# Substitutions at a nanobody interface with a DUF1330 protein

Target, a DUF1330 domain-containing protein from Actinomycetota: MATLVVLSTPRVGEEEALQTYVQQVMPLLVGAGGTVVKRVGITDVVAGSPGPGFVFVMDFEKVTTIQDVFRSPAYAALIPVRDRGFERMEILITEDLPSTGG

Starting binder, a nanobody (VHH): EVQLAESGGGLVEPGGSLRLSCAASGRALGNYVFGWGRQAPGKQRELVATITSLGVPNYVDSVKGRFTISRDNAKNTVYLQMNSLKPEDTAVYYCNAVKFSIYEDDEESWGQGTQVTVSS

Predicted starting complex, target first:
Amino acid sequence: MATLVVLSTPRVGEEEALQTYVQQVMPLLVGAGGTVVKRVGITDVVAGSPGPGFVFVMDFEKVTTIQDVFRSPAYAALIPVRDRGFERMEILITEDLPSTGG
Amino acid sequence: EVQLAESGGGLVEPGGSLRLSCAASGRALGNYVFGWGRQAPGKQRELVATITSLGVPNYVDSVKGRFTISRDNAKNTVYLQMNSLKPEDTAVYYCNAVKFSIYEDDEESWGQGTQVTVSS
Repeated sequence: MATLVVLSTPRVGEEEALQTYVQQVMPLLVGAGGTVVKRVGITDVVAGSPGPGFVFVMDFEKVTTIQDVFRSPAYAALIPVRDRGFERMEILITEDLPSTGG
Repeated sequence: EVQLAESGGGLVEPGGSLRLSCAASGRALGNYVFGWGRQAPGKQRELVATITSLGVPNYVDSVKGRFTISRDNAKNTVYLQMNSLKPEDTAVYYCNAVKFSIYEDDEESWGQGTQVTVSS
């Protein structure tokens, strides 16, 4: 089980580019088998220096599935509109920590 | 609100072909992901093909190489070309439109459906 975590800060005045990126990247992620776990807005920062914005969490079967999406030509084509729509974006690929189940 | 109207279903022999069409209407459709789902008797509806506003398709394994999704943004129409049809493709086929959003829940619409029957 692998988890994609994205922290993003929208760029003021670039709503059209932001929406274009979201509309194009989500089919790539869902099409690769991703399931949305959570979408939340950041209200307060207790410690650290993340920008204002959103946290997006999505589960996948494997780390390599996520890596393949972000290394794909389809994703590469979205980088210009991503960078136009967002002032900051942190894209983190994670996997479950070991557990000993039941 | 997006309204979707499917057409092109019918009865066809195994190995045959059909082309489904979906006319979409409503406000600005350029940022919607369109798709086709199907529901066979006694089963849940499943998406079989999607296409983004940039024309990037995706397919489930059971239809890869046989089905082709396309969209004509000027006509607000989405197509599903179905070749090499098999009896297991028999289902009601529904057009689907999704607008993904960062700020709120995604907007999803489905059409009324068109019957495809593959029978020998």

The site spanned a helical surface and neighbouring strands of the target. The binder's CDR1 and CDR2 loops faced target Gln24 and Pro27, while CDR3 ran from target Met26 and Pro27 to Glu15, Arg39, Phe54 and Phe86. Residues are numbered sequentially along each chain, not by an antibody scheme.

All structures and binding changes here were computed, not observed. Each mutant was built on the running best, initially the starting binder, and compared with it.

## CDR contacts along the helical surface

Leu54Arg with Ser101Arg: predicted binding deteriorated. Binder Leu54 had rested against target Gln24, and Ser101 had grazed target Gln19, Val22 and Arg39. The mutant could not be placed reliably, so any penalty from adding positive charge near Arg39 remained conjecture.

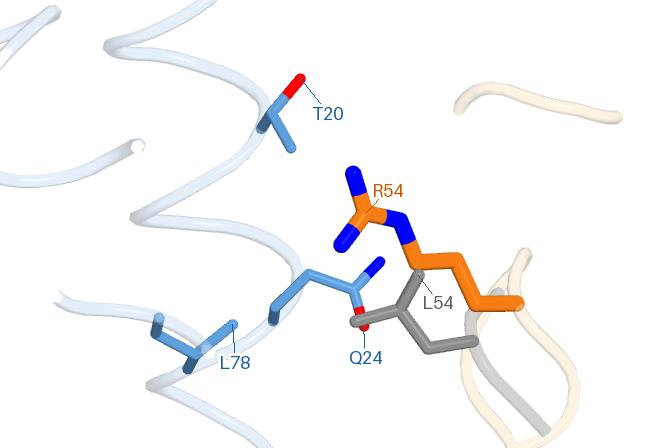
Leu54Arg near target Thr20, Gln24 and Leu78, with the old side chain gray, the new one orange and target residues blue. Dashes in these pictures mark polar contacts in a single prediction; some don't hold up in repeat predictions, and the text doesn't count them.

For Val33Asn with Thr52Ser, the computed verdict was an impaired binder. Both original residues had lain against target Pro27, and Thr52 had also hydrogen-bonded to target Gln24. No dependable structure emerged, but each substitution removed nonpolar surface that may have suited the proline ring.

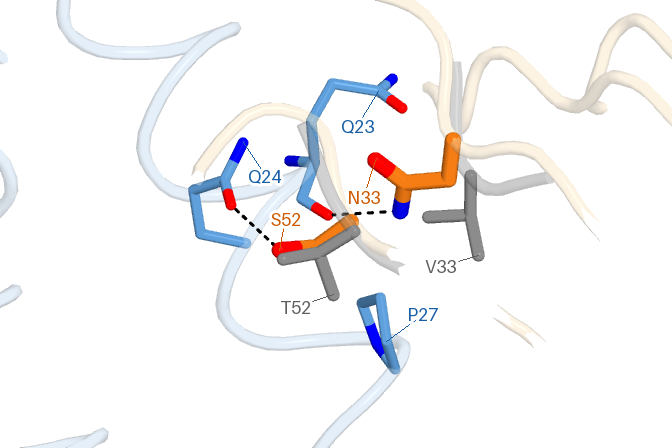
Val33Asn and Thr52Ser near target Gln23, Gln24 and Pro27.

Val33Thr with Phe100Ile left a weaker predicted binder. Val33 had touched target Pro27, while binder Phe100 had covered target Met26 and Pro27 and hydrogen-bonded through its backbone to Gln23. The mutant's placement was uncertain, and this pair alone could not separate the two effects.

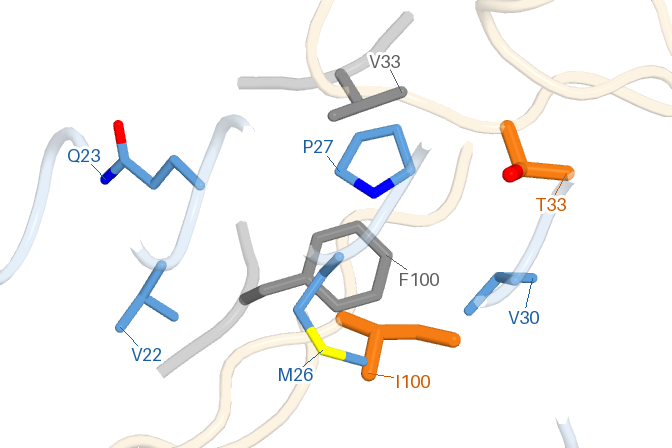
Phe100Ile and Val33Thr near target Gln23, Met26, Pro27 and Val30.

Given Val56Phe and Phe100Val, the binder was expected to bind worse, and its position was unresolved. Binder Val56 had made no consistent contact. Suspicion therefore fell on the lost ring at position 100, since valine offers much less surface to target Met26 and Pro27.

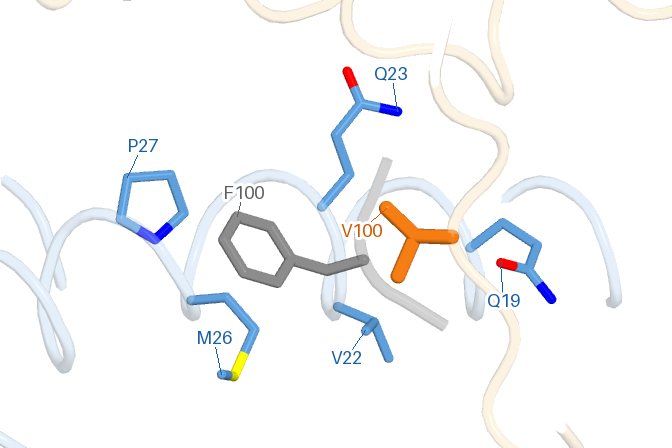
Phe100Val near target Val22, Gln23, Met26 and Pro27.

## CDR3 and the edge of CDR2

Asn58Trp with Tyr103Leu: modelled binding fell below the running best. Binder Asn58 had only brushed target Gly31, whereas Tyr103 had leaned on target Glu15 and Phe54 and hydrogen-bonded to Glu15. Leucine cannot make that side-chain bond, and tryptophan adds considerable bulk, but no reliable structure showed which mattered.

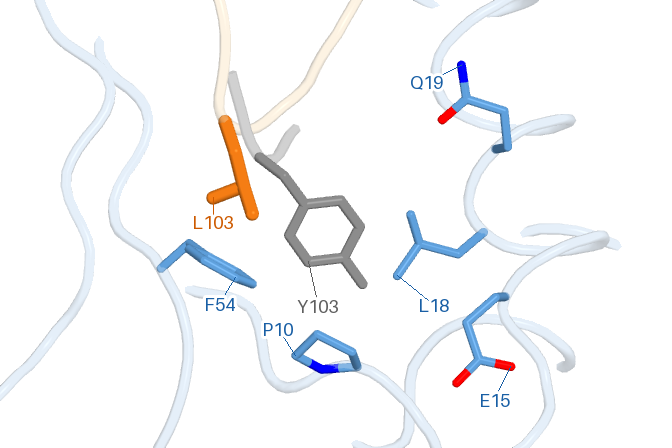
Tyr103Leu near target Pro10, Glu15, Leu18 and Phe54.

The predicted verdict on Ser101Val with Asp106Asn was a poorer binder, with no settled placement. Binder Ser101 had made only glancing contacts, but Asp106 had formed a salt bridge with target Arg39. Neutralizing that charge was a plausible, though unisolated, cause.

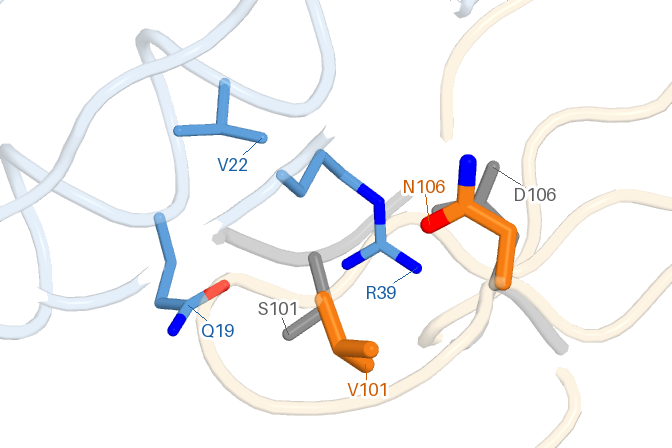
Ser101Val and Asp106Asn near target Gln19, Val22 and Arg39.

Asn58Gln with Ile102Phe made a stronger predicted binder, which became the running best. Ile102 had contacted target Phe54 and Phe86; phenylalanine kept both and also reached Pro10, Leu18 and Val22. Gln58 merely skimmed target Pro27, Leu28, Gly31 and Ala32. Elsewhere, binder Phe100 gained target Val30, and Tyr103 no longer lay against target Glu15. Better filling of a hydrophobic pocket by Phe102 seemed the likeliest explanation, although neither substitution was tested alone.

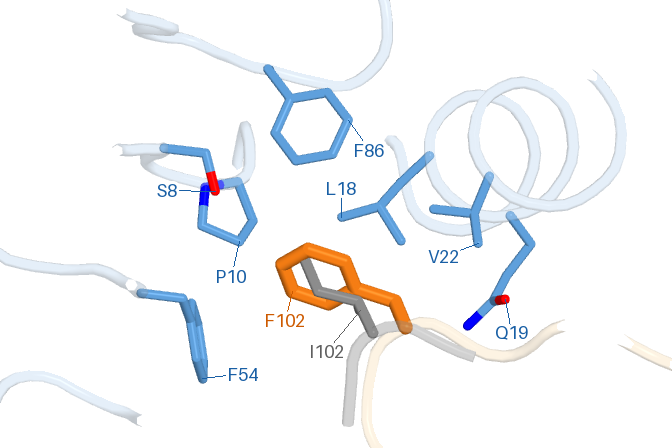
Ile102Phe among target Pro10, Leu18, Val22, Phe54 and Phe86.

## Contacts around target Pro27 and Arg39

With Thr52Asn, the binder was expected to bind far worse, and it could not be positioned with confidence. Threonine had combined a hydrogen bond to target Gln24 with nonpolar contact to Pro27. Asparagine, like the earlier serine, lacks threonine's methyl group, suggesting that hydrogen-bonding ability alone was insufficient here.

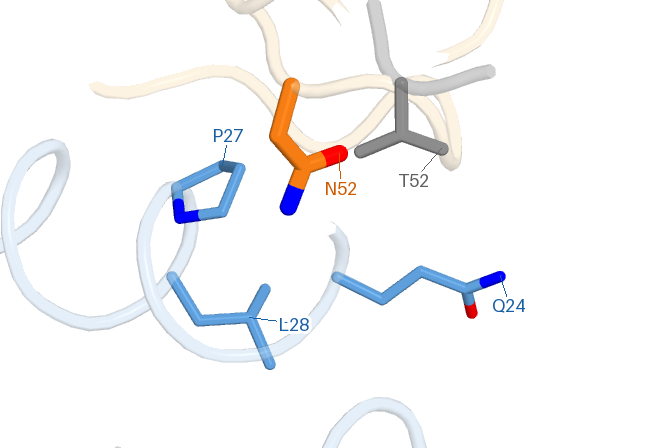
Thr52Asn near target Gln24, Pro27 and Leu28.

Ser101Tyr: predicted binding held steady, and serine was retained. In the running best, this residue hydrogen-bonded to target Arg39 through its backbone, and tyrosine did the same. A main-chain contact would explain why so large a side-chain change mattered so little.

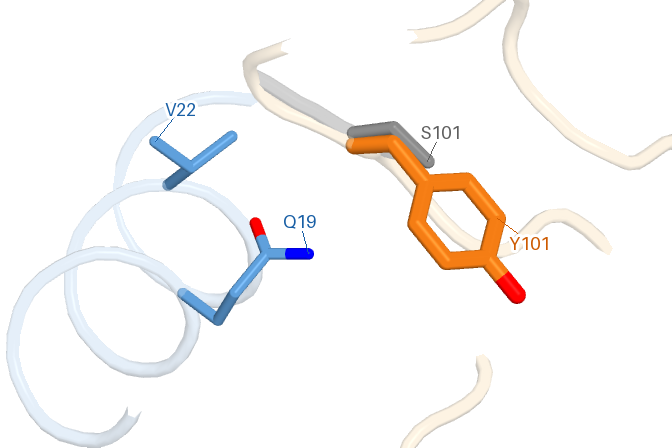
Ser101Tyr near target Gln19 and Val22.

For Phe100Ile with Asp105Glu, the computed verdict was a severely impaired binder with no trustworthy placement. Phe100 had covered target Met26, Pro27 and Val30, while binder Asp105 by now only grazed target Arg39. The result again suggested a need for a ring at position 100, though the longer acid may have contributed.

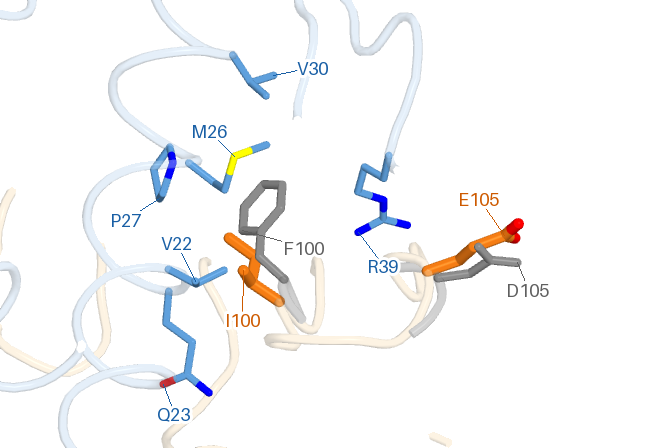
Phe100Ile and Asp105Glu, laid onto the earlier design's pose, near target Met26, Pro27, Val30 and Arg39.

Val33Thr alone left a stronger predicted binder and was carried forward. Valine had sat against target Pro27, whereas the similarly shaped but more polar threonine lightly touched Gln23 and Pro27. These contacts did not explain the gain. The result did point to Phe100Ile as the liability in their earlier pairing, albeit in a different background.

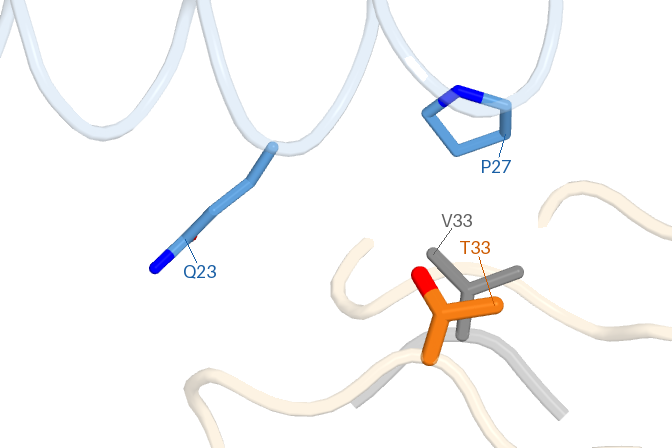
Val33Thr near target Gln23 and Pro27.

## Binder position 54 and accompanying CDR3 positions

Given Leu54Gln, the binder was expected to bind far worse. Glutamine lay against target Gln24 just as leucine had, so no lost contact accounted for the drop. Leucine's shape or nonpolar surface may have fitted that spot better.

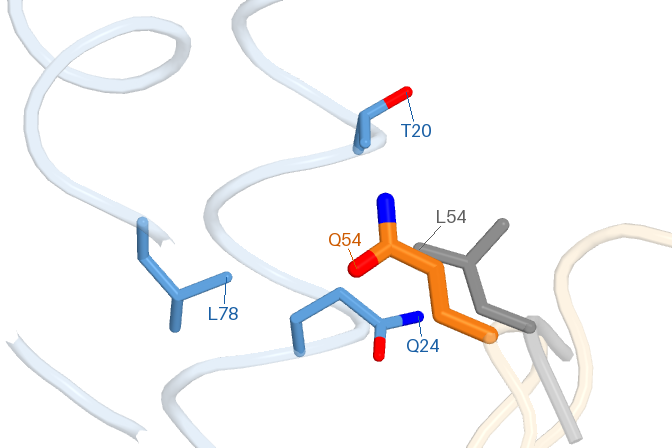
Leu54Gln near target Thr20, Gln24 and Leu78.

Leu54Ser with Ser101Ile: predicted binding deteriorated sharply. Ser54 replaced leucine's packing against target Gln24 with a hydrogen bond, and Ile101 kept the backbone bond to target Arg39. Binder Phe102 gained backbone hydrogen bonds to target Gln19 and Arg39. The added polar contacts apparently did not compensate for the altered side chains.

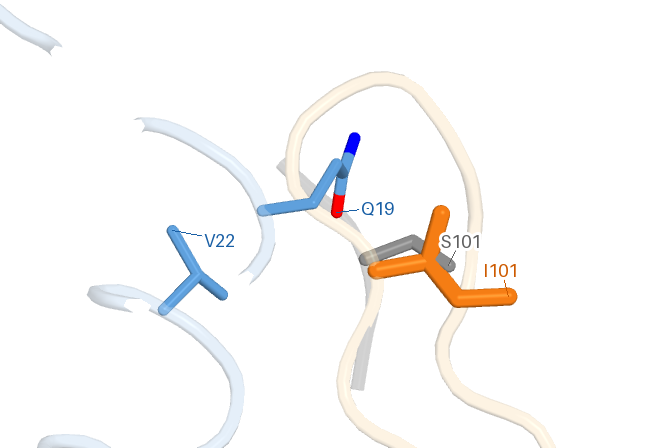
Ser101Ile near target Gln19 and Val22.

The modelled verdict on Leu54Ile with Asp105Glu was an impaired binder. Isoleucine still rested on target Gln24, and glutamate, like aspartate, only brushed target Arg39. The unchanged contacts left the loss unexplained; if position 54 was responsible, leucine's shape mattered as well as its hydrophobicity.

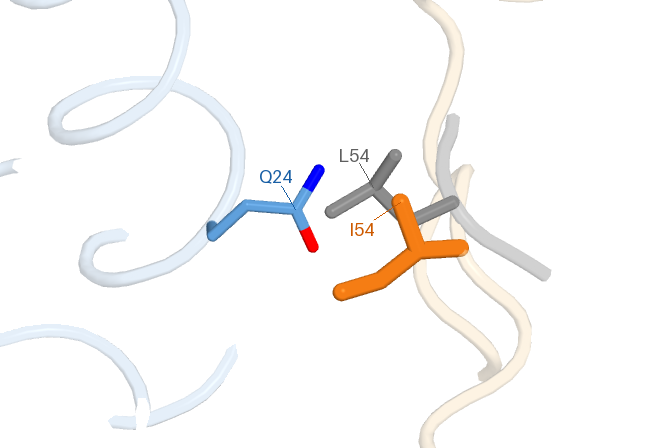
Leu54Ile beside target Gln24.

Leu54Val with Phe102Gln left a much weaker predicted binder whose placement was unresolved. Valine shortened the side chain facing target Gln24, and glutamine substituted a polar amide for the ring among target Pro10, Leu18, Val22, Phe54 and Phe86. Either could have been costly.

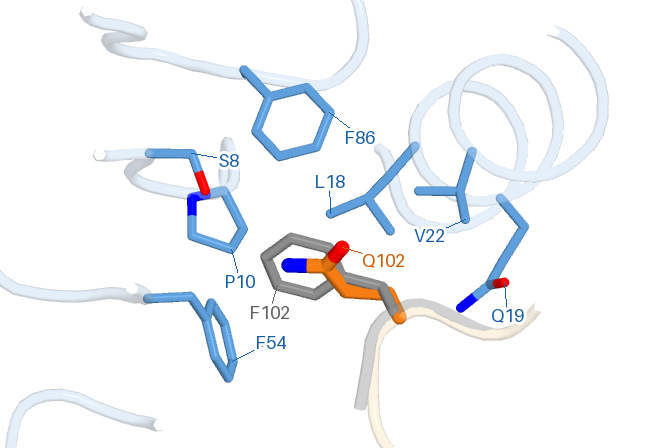
Phe102Gln near target Pro10, Leu18, Val22, Phe54 and Phe86.

With Leu54Arg and Ser101Asn, the binder was expected to bind worse. Arg54 kept contact with target Gln24 and extended to Leu78, while Asn101 preserved the backbone bond to target Arg39. Binder Gln58 settled against target Gly31, but Thr52 lost its hydrogen bond to Gln24, which may have outweighed the additions.

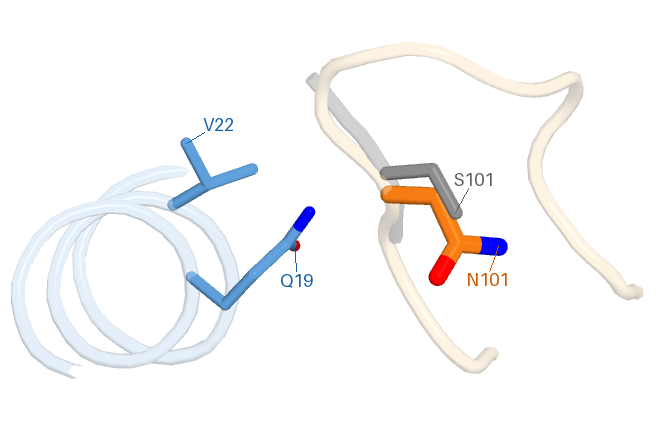
Ser101Asn near target Gln19 and Val22.

## The CDR3 aromatic residues and nearby loop positions

Phe100Trp with Phe102Trp: computed binding declined. Trp100 retained target Met26 and Pro27, added Gln23 and Val30, and formed a backbone hydrogen bond to Gln23. Trp102 kept target Val22 and Phe86, reached Val6 and Phe56 and hydrogen-bonded to Ser8, but lost Pro10, Leu18 and Phe54. Binder Gln58 also bonded to the backbone of target Pro27. The larger ring at position 102 may have fitted the pocket poorly despite these new contacts.

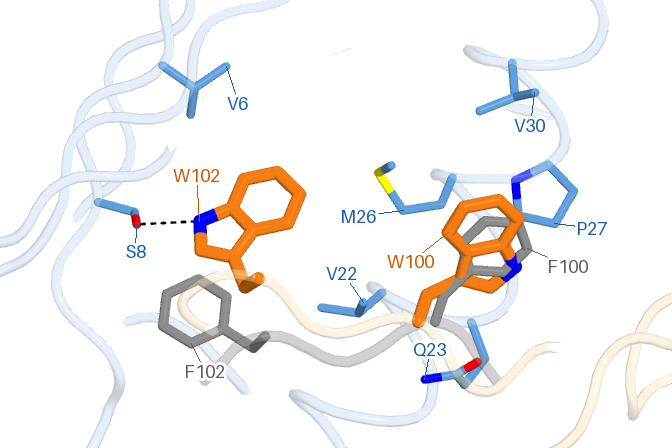
Phe102Trp and Phe100Trp near target Val6, Ser8, Val22, Gln23, Met26, Pro27 and Val30.

For Ala28Gly with Phe100Tyr, the predicted verdict was an improved binder, and both substitutions were kept. Binder position 28 made no consistent contact before or after, and tyrosine covered target Met26 and Pro27 as phenylalanine had. The contacts did not reveal whether the added hydroxyl or a more flexible CDR1 was responsible.

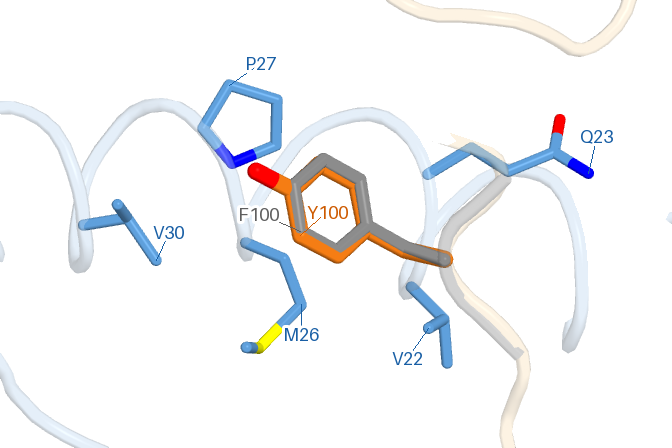
Phe100Tyr near target Gln23, Met26, Pro27 and Val30.

Tyr103Pro with Asp105Pro left a weaker predicted binder. Position 103 exchanged contact with target Phe54 for a backbone hydrogen bond to Arg39, which position 105 still only grazed. Binder Gln58 gained target Gly31, and Phe102 gained a backbone bond to target Gln19 but lost Pro10 and Phe86. The rigid prolines may have reshaped CDR3 and partly unseated Phe102.

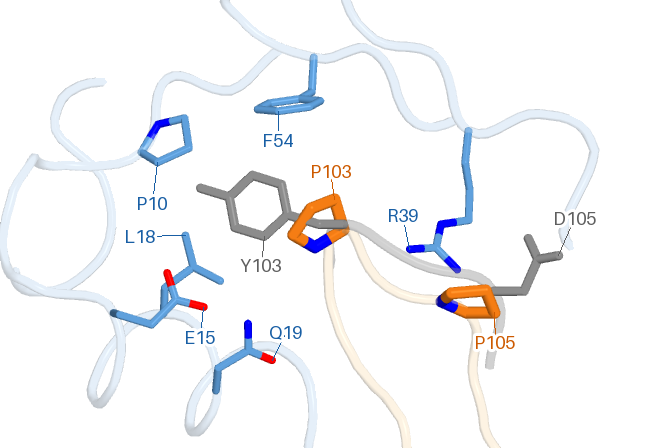
Tyr103Pro and Asp105Pro near target Glu15, Gln19, Arg39 and Phe54.

## The resulting interface

The best design carried Ala28Gly, Val33Thr, Asn58Gln, Phe100Tyr and Ile102Phe. It was predicted to bind far better than the starting binder, with moderate confidence in the modelled interface.

Final binder: EVQLAESGGGLVEPGGSLRLSCAASGRGLGNYTFGWGRQAPGKQRELVATITSLGVPQYVDSVKGRFTISRDNAKNTVYLQMNSLKPEDTAVYYCNAVKYSFYEDDEESWGQGTQVTVSS

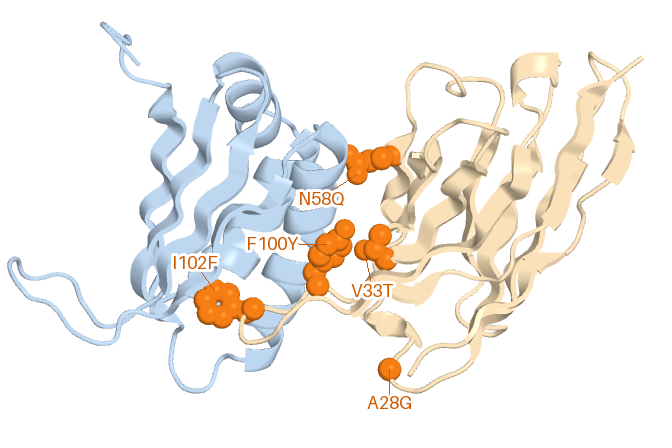
The final complex, with the target pale blue, the binder pale orange and side chains that differ from the start as orange spheres.

The predictions favored a CDR3 built around aromatic residues: Phe102 in the pocket of target Pro10, Leu18, Val22, Phe54 and Phe86, Tyr100 over target Met26 and Pro27, and Tyr103 against target Phe54. Target Arg39 was met by a salt bridge from binder Asp106 and a backbone hydrogen bond from Glu104, while position 101 tolerated either serine or tyrosine.

On the helical surface, the predictions favored binder Thr33 and Thr52 against target Pro27, hydrogen bonds from Thr52 and Ser53 to target Gln24, Leu54 against that same glutamine, and Gln58 against target Leu28.

The clearest changes to avoid were Thr52Asn and Leu54Gln, and every other replacement at those positions also appeared in a weaker predicted binder. On evidence from paired substitutions only, the predictions also disfavored branched aliphatic residues at binder position 100, glutamine at 102, tryptophan at both 100 and 102, prolines at 103 and 105, and loss of the charge at 106.